A binder to this site on the SiaC family regulatory phosphoprotein domain-containing protein from Reichenbachiella had to accommodate two kinds of chemistry side by side. A helix crowded with aspartate and glutamate lay next to a loop and a second helix bearing aromatic and polar side chains. Covering such a surface strips water from its charged and polar groups, a cost that new interactions have to repay.

The target sequence was: MEKFLSTPSHTTPYIYFNPEDELLEMKGNSTLVNAREVFGELYQALGNFKKSIYPKLQVNIQLDYFNTSTYKCLLETMIYLKEMKSAGKSIVVNWYYSMEDEDALEQGEDIAQLSGMHLNLVGV

The binder, a 125-residue nanobody, started as: QVQLQESGGGLVQAGGSLRLSCTTSGFTISRLRSSWFRQAPGEEREFVGAIRPRGDTTYYADSVKGRFTISRDNAKNTFYLQMNSLKTEDTAVYYCAATKYPGGKRSDPDAYDYWGQGTQVTVSS

Backbone model:
């Protein structure tokens, strides 16, 4: 089954997607001017997962900072996860935010409302 | 595609009030994070305040809290900056800015994709 790994850099976050582990995880900072350069490959792997027999995915997102390009990609990802959940997959999304970061909490709330995907908002 | 146009700038005496408007076209304003910035001569662009997409929550720079109010009229696709108790240090070119995808920090100009041309506000003593 198609997997995806993004190795973290100054501008790219850590992203780990493995259907066999039932896990999608994102950490760090995402400041790429065009975040689709990274998220495009993830999207392809998620498309294969959607068509697959794998029934579950846990999604953990803990981005310390992300720019507007990444926001767009995250919103598109959440819309896609909502479609999978509506089609019968068990998808749980945890959105981790620093308690001092009002923007991060607000961003998670807005993405949940705009995508229709339920996000567990977890203060850390 | 998204276009912003400021209006309502001008000359006003200290202690007075002025209302700026930012008319938006090409996208529904209720889905934008919308913000006001200002720039005095020789200074960098400074955050004034913002309004959250889809809600009424507003945020303000400390220098304007209690004097300035941001509001939005979805039917007119317009958002406003009501400036009261104006001071000479409020003199600047005021810009409206917006983004469909509110990443980054609301106070960071780089977090906004669309900008108006600016309107001059001059506060005389």
């Amino acid at each position: 089954m198609e997997k995806f790994l993004s190795t973290p850099s100054h501008t790219t976050p850590y992203i780990y997607f493995n259907p066999e582990d039932e896990l999608l995880e994102m950490k760090g900072n995402s400041t790429l001017v065009n975040a689709r350069e990274v998220f495009g490959e993830l999207y392809q792997a998620l498309g294969n997962f959607k068509k697959s027999i794998y029934p579950k995915l846990q999604v953990n997102i803990q981005l310390d900072y992300f720019n507007t390009s990444t926001y767009k990609c995250l919103l598109e990802t959440m819309i896609y996860l909502k479609e999978m959940k509506s089609a019968g997959k068990s998808i749980v999304v945890n959105w981790y935010y620093s308690m001092e970061d009002e923007d991060a909490l607000e961003q998670g709330e807005d993405i949940a409302q705009l995508s229709g995907m339920h996000l567990n908002l977890v203060g850390v | 595609q998204v276009q912003l146009q400021e209006s309502g700038g001008g000359l006003v005496q200290a202690g007075g009030s002025l209302r700026l408007s930012c008319t938006t076209s090409g996208f529904t304003i209720s889905r934008l994070r919308s913000s006001w910035f200002r720039q005095a001569p020789g200074e960098e662009r400074e955050f004034v305040g913002a309004i959250r997409p889809r809600g009424d929550t507003t945020y303000y720079a400390d220098s304007v809290k209690g004097r300035f109010t941001i509001s939005r009229d979805n039917a007119k696709n317009t958002f406003y900056l009501q400036m009261n108790s104006l001071k000479t240090e409020d003199t600047a070119v005021y810009y409206c800015a917006a983004t469909k995808y509110p990443g980054g920090k609301r106070s960071d100009p780089d977090a906004y994709d669309y900008w108006g041309q600016g309107t001059q506000v001059t506060v005389s003593s």

Residues were numbered sequentially along each chain, not by an antibody scheme. All structures and changes in binding were computed predictions, and none was measured at the bench. Each mutant was made from, and compared with, the best binder so far, called the baseline.

The first edit, R106M, replaced an arginine in the binder's CDR3 loop that formed salt bridges with target E102, D103 and E106 and also rested against D103. Against the target, it made for a far worse predicted binder. The mutant could not be placed on the target with confidence. Methionine retained much of arginine's reach, so the lost positive charge was the likely cause.

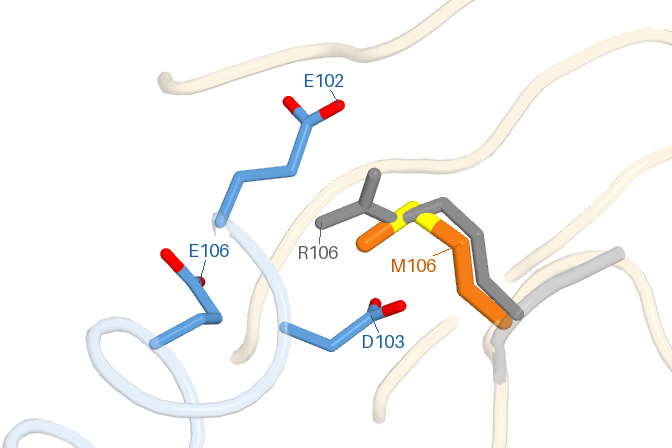
Binder edit R106M is shown with target E102, D103 and E106, with the old side chain in gray, the new one in orange and target residues in blue. Throughout, dashed lines are the polar contacts of just the one model drawn; some don't hold up in repeat predictions, and the text doesn't count them.

K105R altered the neighboring CDR3 lysine, which paired with target D101 and lay against target D103. For this binder, the edit was predicted to be roughly binding-neutral, and the baseline kept its lysine. The arginine leaned on target Y65 instead. The salt bridge to D101 thus seemed dispensable, at least when a long, positive side chain remained and found other packing.

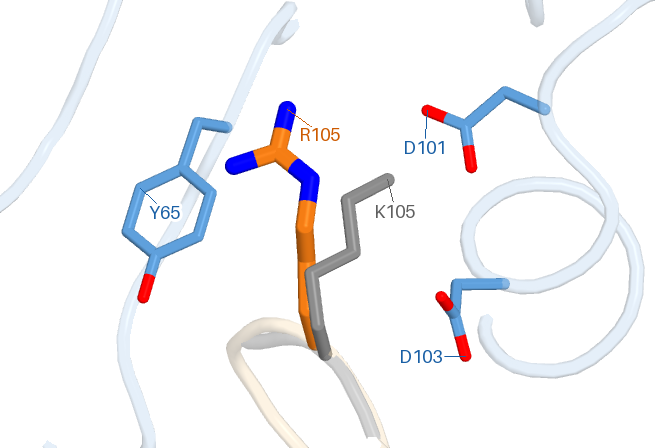
Binder edit K105R is shown with target Y65, D101 and D103.

R106A cut the arginine that bridged target E102, D103 and E106 back to a methyl group. When this edit was made, predicted binding went down, and it was not kept. The alanine only grazed target D103, while binder R54 left target L114 and formed a salt bridge with target E109. That new ion pair apparently did not make up for those lost.

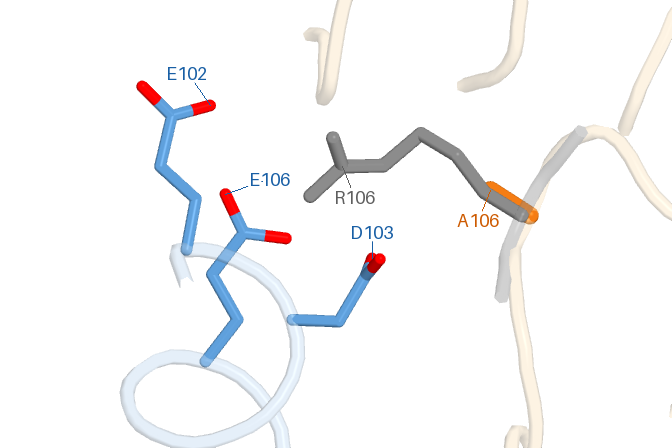
Binder edit R106A is shown with target E102, D103 and E106.

G103A added a methyl group to a CDR3 glycine that made only glancing contact with target F66, N67, T68, Y71 and Q107. In the prediction, it rendered the binder more potent at binding the target, and the mutant became the baseline. The alanine packed against target F66, N67, T68 and Y71. Its methyl probably filled a small gap, and it may also have made the loop less flexible.

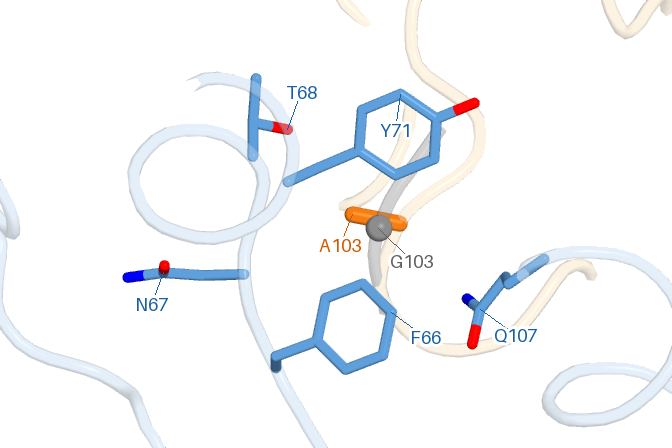
Binder edit G103A is shown with target F66, N67, T68, Y71 and Q107.

I29V shortened a CDR1 isoleucine that had no consistent contact with the target. When it was put into the binder, predicted affinity rose, and V29 was carried forward with A103. The valine made no consistent contact either, but binder R106 now packed against target E102 and hydrogen-bonded to its backbone. The effect was presumably indirect, and the contacts did not reveal how it traveled between loops.

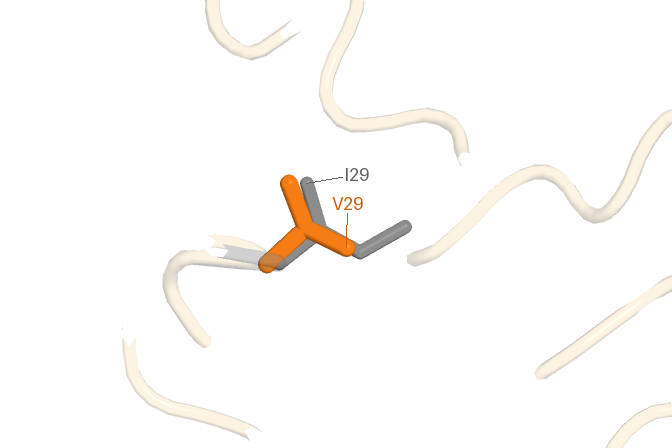
Binder edit I29V is shown, with no target residue near enough to be drawn.

A103Q put a longer, polar side chain in place of the alanine that sat against target F66, N67 and Y71. It made for a much worse predicted binder, and the alanine stayed. No reliable bound arrangement emerged. A space that accepted a methyl group was probably too tight for glutamine.

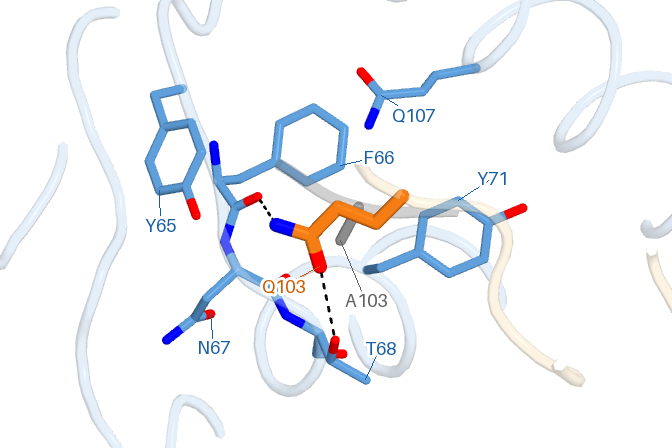
Binder edit A103Q is shown with target Y65, F66, N67, T68, Y71 and Q107.

R106A was then made in the baseline carrying V29 and A103. Here the arginine formed salt bridges with target E102, D103 and E106, packed against E102 and D103, and made hydrogen bonds to the E102 backbone and, through its own backbone, to D103. The edit was predicted to hinder binding severely and was discarded. Of those contacts, only the backbone hydrogen bond to D103 survived, and binder R54 again lost touch with target L114. The penalty was greater than before, perhaps because the arginine now had more to lose.

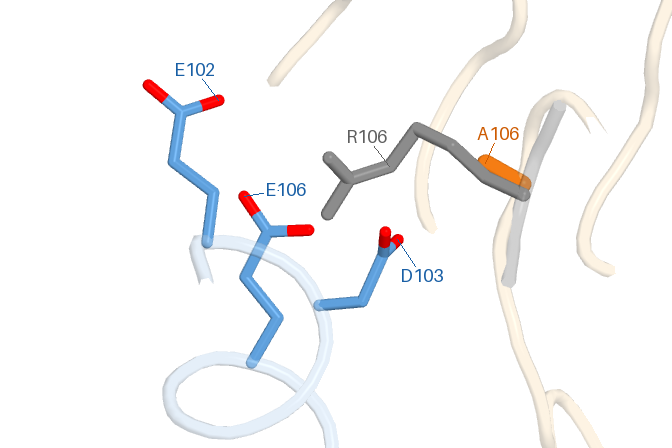
Binder edit R106A is shown beside target E102, D103 and E106.

G104Y placed an aromatic ring on a CDR3 glycine whose backbone hydrogen-bonded to the backbone of target F66 and to target Q107. With this edit, computed binding went down sharply, and the baseline stood. The mutant had no dependable position on the target. Hydrogen bonding between backbones brings two chains very close, which likely left no room for tyrosine.

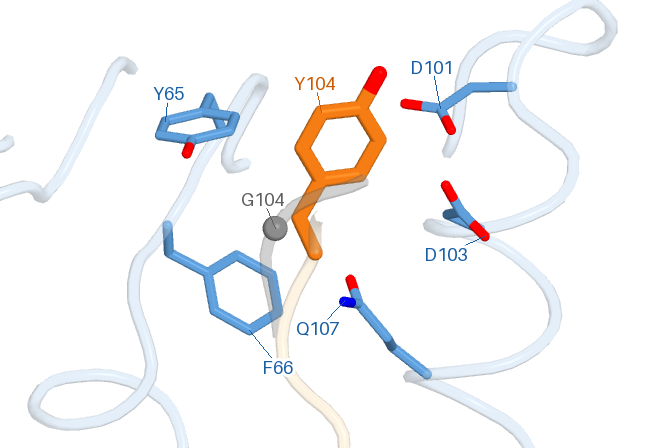
Binder edit G104Y is shown with target Y65, F66, D101, D103 and Q107.

P102A replaced a CDR3 proline that lay against target Y71 and D110 and hydrogen-bonded through its backbone to target Q107. It left the binder about equally potent in predicted binding, so the proline was retained. The alanine kept the hydrogen bond but lost the packing. Meanwhile binder R33 gained a salt bridge with target D103, and binder A103 gained contact with target T68. Either these gains offset the loss or the proline ring had contributed little.

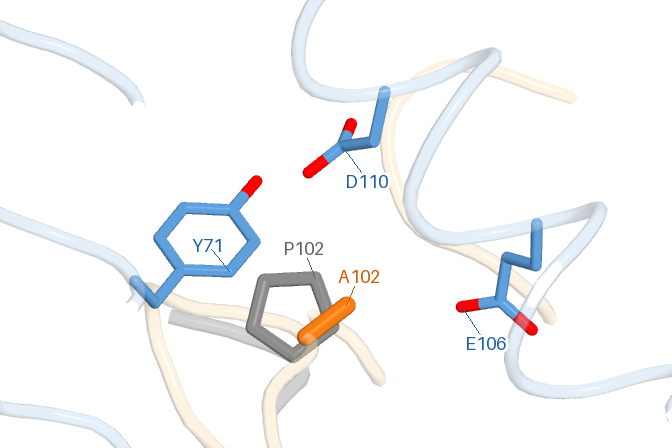
Binder edit P102A is shown with target Y71, E106 and D110.

Y101N exchanged the CDR3 tyrosine that rested on target T68, Y71 and K72 for a small amide. When it was introduced, predicted affinity fell steeply, and the tyrosine remained. The complex could no longer be modelled with confidence. Asparagine was probably too short and polar to cover the surface that the ring had buried.

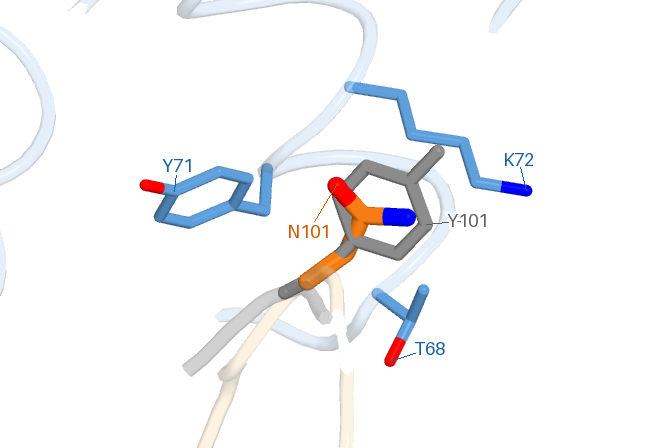
Binder edit Y101N is shown with target T68, Y71 and K72, with the mutant laid onto the baseline's pose.

A103G removed the methyl group that packed against target F66, N67 and Y71, this time with V29 present in the binder. Against the target, it made for a far worse predicted binder and was not adopted. The glycine again merely brushed its neighbors. Binder Y101 gained a backbone hydrogen bond to target T68, but binder Y59 and R106 lost their packing against target E102, and R106 also lost its hydrogen bond to that residue's backbone. The methyl therefore seemed to help seat the binder beyond its own immediate surroundings.

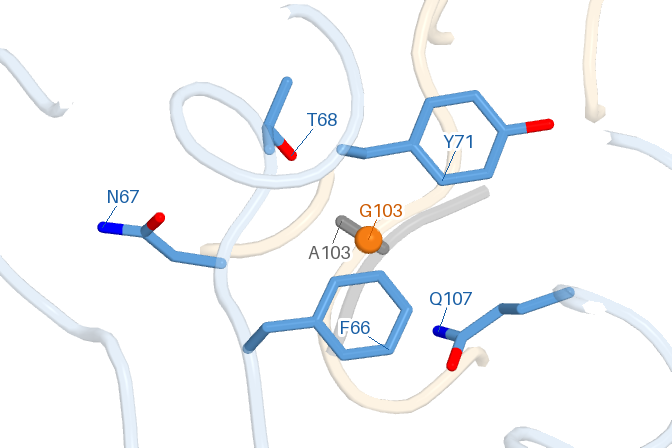
Binder edit A103G is shown with target F66, N67, T68, Y71 and Q107.

G104H introduced an imidazole ring at the glycine whose backbone bonded to target F66 and Q107. For this binder, the edit greatly hindered predicted binding, and the glycine stayed. No convincing complex was obtained. Histidine, though smaller than tyrosine, was presumably still too bulky for so close an approach.

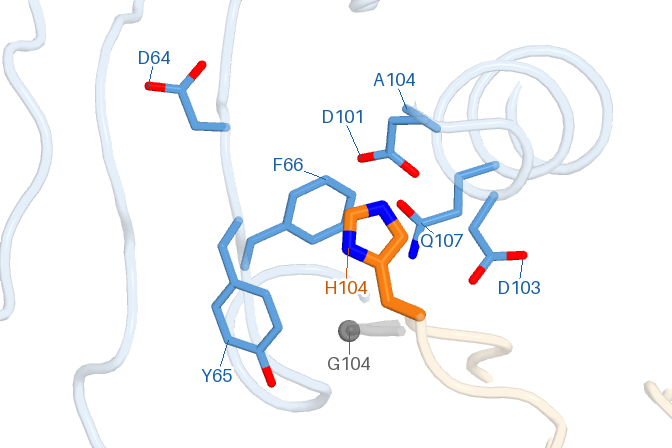
Binder edit G104H is shown with target D64, Y65, F66, D101, D103, A104 and Q107.

R52E reversed the charge of a CDR2 arginine that lay against target E106 and formed salt bridges with target E109 and D110. When this edit was made, predicted binding dropped a long way, leaving the baseline unchanged. The mutant's placement on the target was uncertain. A carboxylate facing this acidic helix was likely repelled.

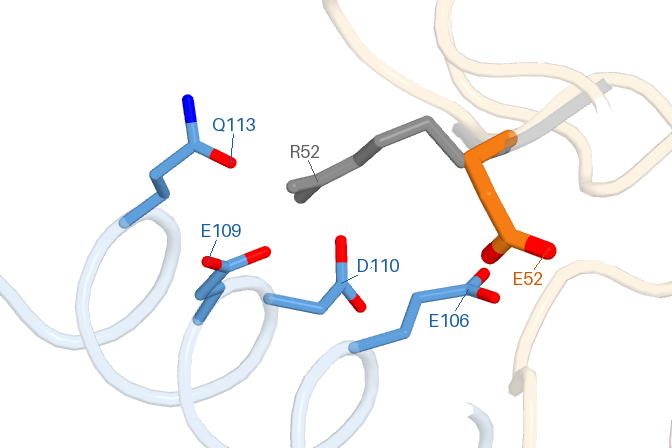
Binder edit R52E is shown with target E106, E109, D110 and Q113, with the mutant superimposed on the baseline's pose.

K105H changed the lysine that, in this baseline, packed against target Y65 and D103 and paired with target D101. It was predicted to render the binder far less potent at binding, and it was set aside. No trustworthy binding geometry resulted. Since arginine had been tolerated here, the likely problem was that histidine was shorter, stiffer and mostly uncharged.

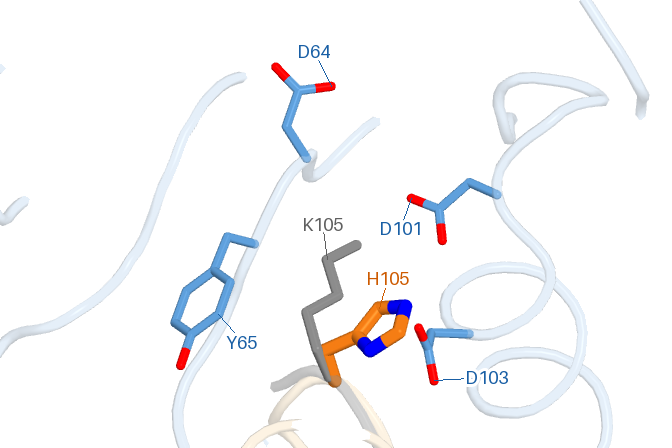
Binder edit K105H is shown with target D64, Y65, D101 and D103, with the mutant laid onto the baseline's pose.

R52W put a large, neutral indole in place of the CDR2 arginine that touched target E106 and paired with target E109 and D110. When it entered the binder, predicted affinity rose, and the mutant became the baseline. The tryptophan packed against target D103, E106 and Q107, and the surrounding contacts shifted. Binder R31 took over from binder R54 both a salt bridge with target D110 and packing against target L114. Binder T57 met target E106, while binder R106 lost its hydrogen bond to the backbone of target E102. A broad ring lying on the helix, with another arginine attending to D110, apparently outweighed the lost charge.

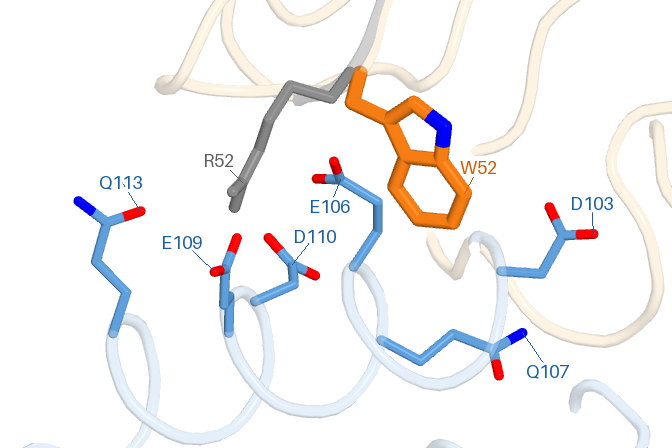
Binder edit R52W is shown with target D103, E106, Q107, E109, D110 and Q113.

G104V put a branched side chain on the glycine that still hydrogen-bonded to target F66 and Q107. It made for a much worse predicted binder and was rejected. The valine touched target Y65 and kept the bond to Q107, but the backbone pairing with F66 was gone, as was a hydrogen bond from binder K105 to the backbone of target D64. The side chain seemed to wedge the chains apart, consistent with the tyrosine and histidine results.

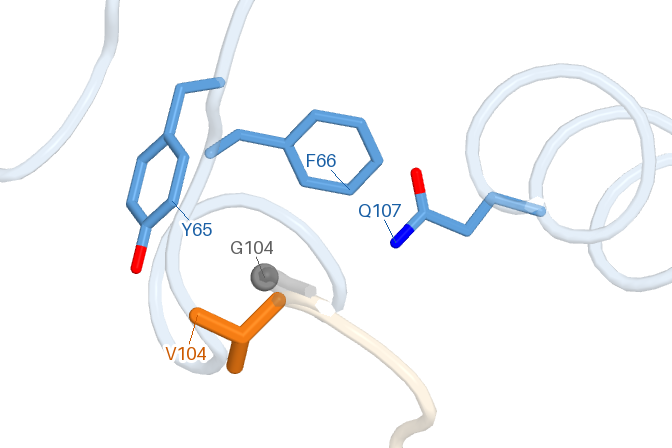
Binder edit G104V is shown with target Y65, F66 and Q107.

Y101F removed the hydroxyl from the CDR3 tyrosine lying on target T68, Y71 and K72. For this binder, the edit was computed to be about binding-neutral, and the tyrosine was kept. Phenylalanine packed against the same residues. Taken with Y101N, this suggested that the ring mattered and the hydroxyl added little.

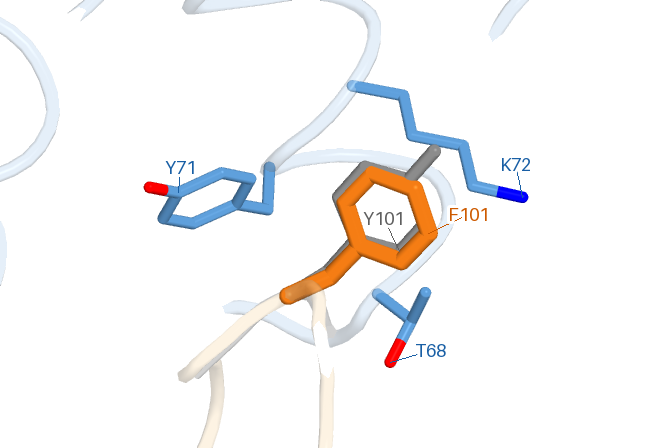
Binder edit Y101F is shown with target T68, Y71 and K72.

The best design overall carried I29V, R52W and G103A. Its interface was modelled with confidence, and it was predicted to bind far better than the starting nanobody.

Its sequence was: QVQLQESGGGLVQAGGSLRLSCTTSGFTVSRLRSSWFRQAPGEEREFVGAIWPRGDTTYYADSVKGRFTISRDNAKNTFYLQMNSLKTEDTAVYYCAATKYPAGKRSDPDAYDYWGQGTQVTVSS

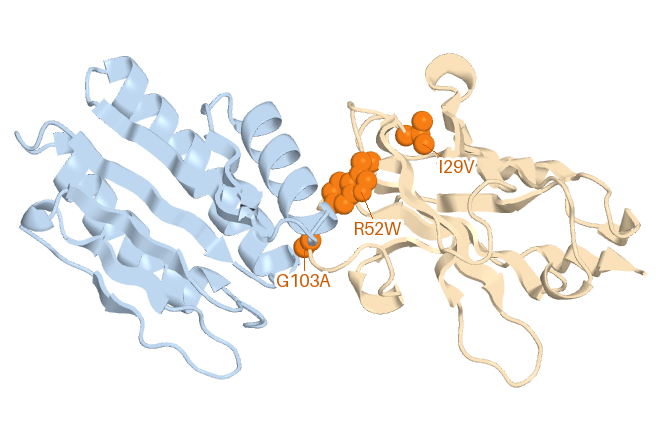
The whole final complex is shown with the target in pale blue, the binder in pale orange and the side chains changed by I29V, R52W and G103A as orange spheres.

The predictions favored a binder whose CDR3 fitted closely against the target stretch from D64 to K72. That meant an aromatic ring at binder position 101, alanine rather than glycine or glutamine at 103, and glycine at 104, where the backbone paired with target F66. Binder position 102 accepted proline or alanine. Facing the acidic residues around target D103, they favored lysine or arginine at binder position 105 and arginine at 106.

Outside CDR3, they preferred valine to isoleucine at binder position 29, for unclear reasons, and tryptophan to arginine at 52, so even an acidic helix did not call for positive charge everywhere. Binder R31, R54, T57 and Y59 also contacted that helix but were never varied. The changes to avoid in the binder, by these predictions, were a negative charge at 52, loss of the ring at 101, added bulk at 103 or 104, and loss of the long, positive side chains at 105 and 106.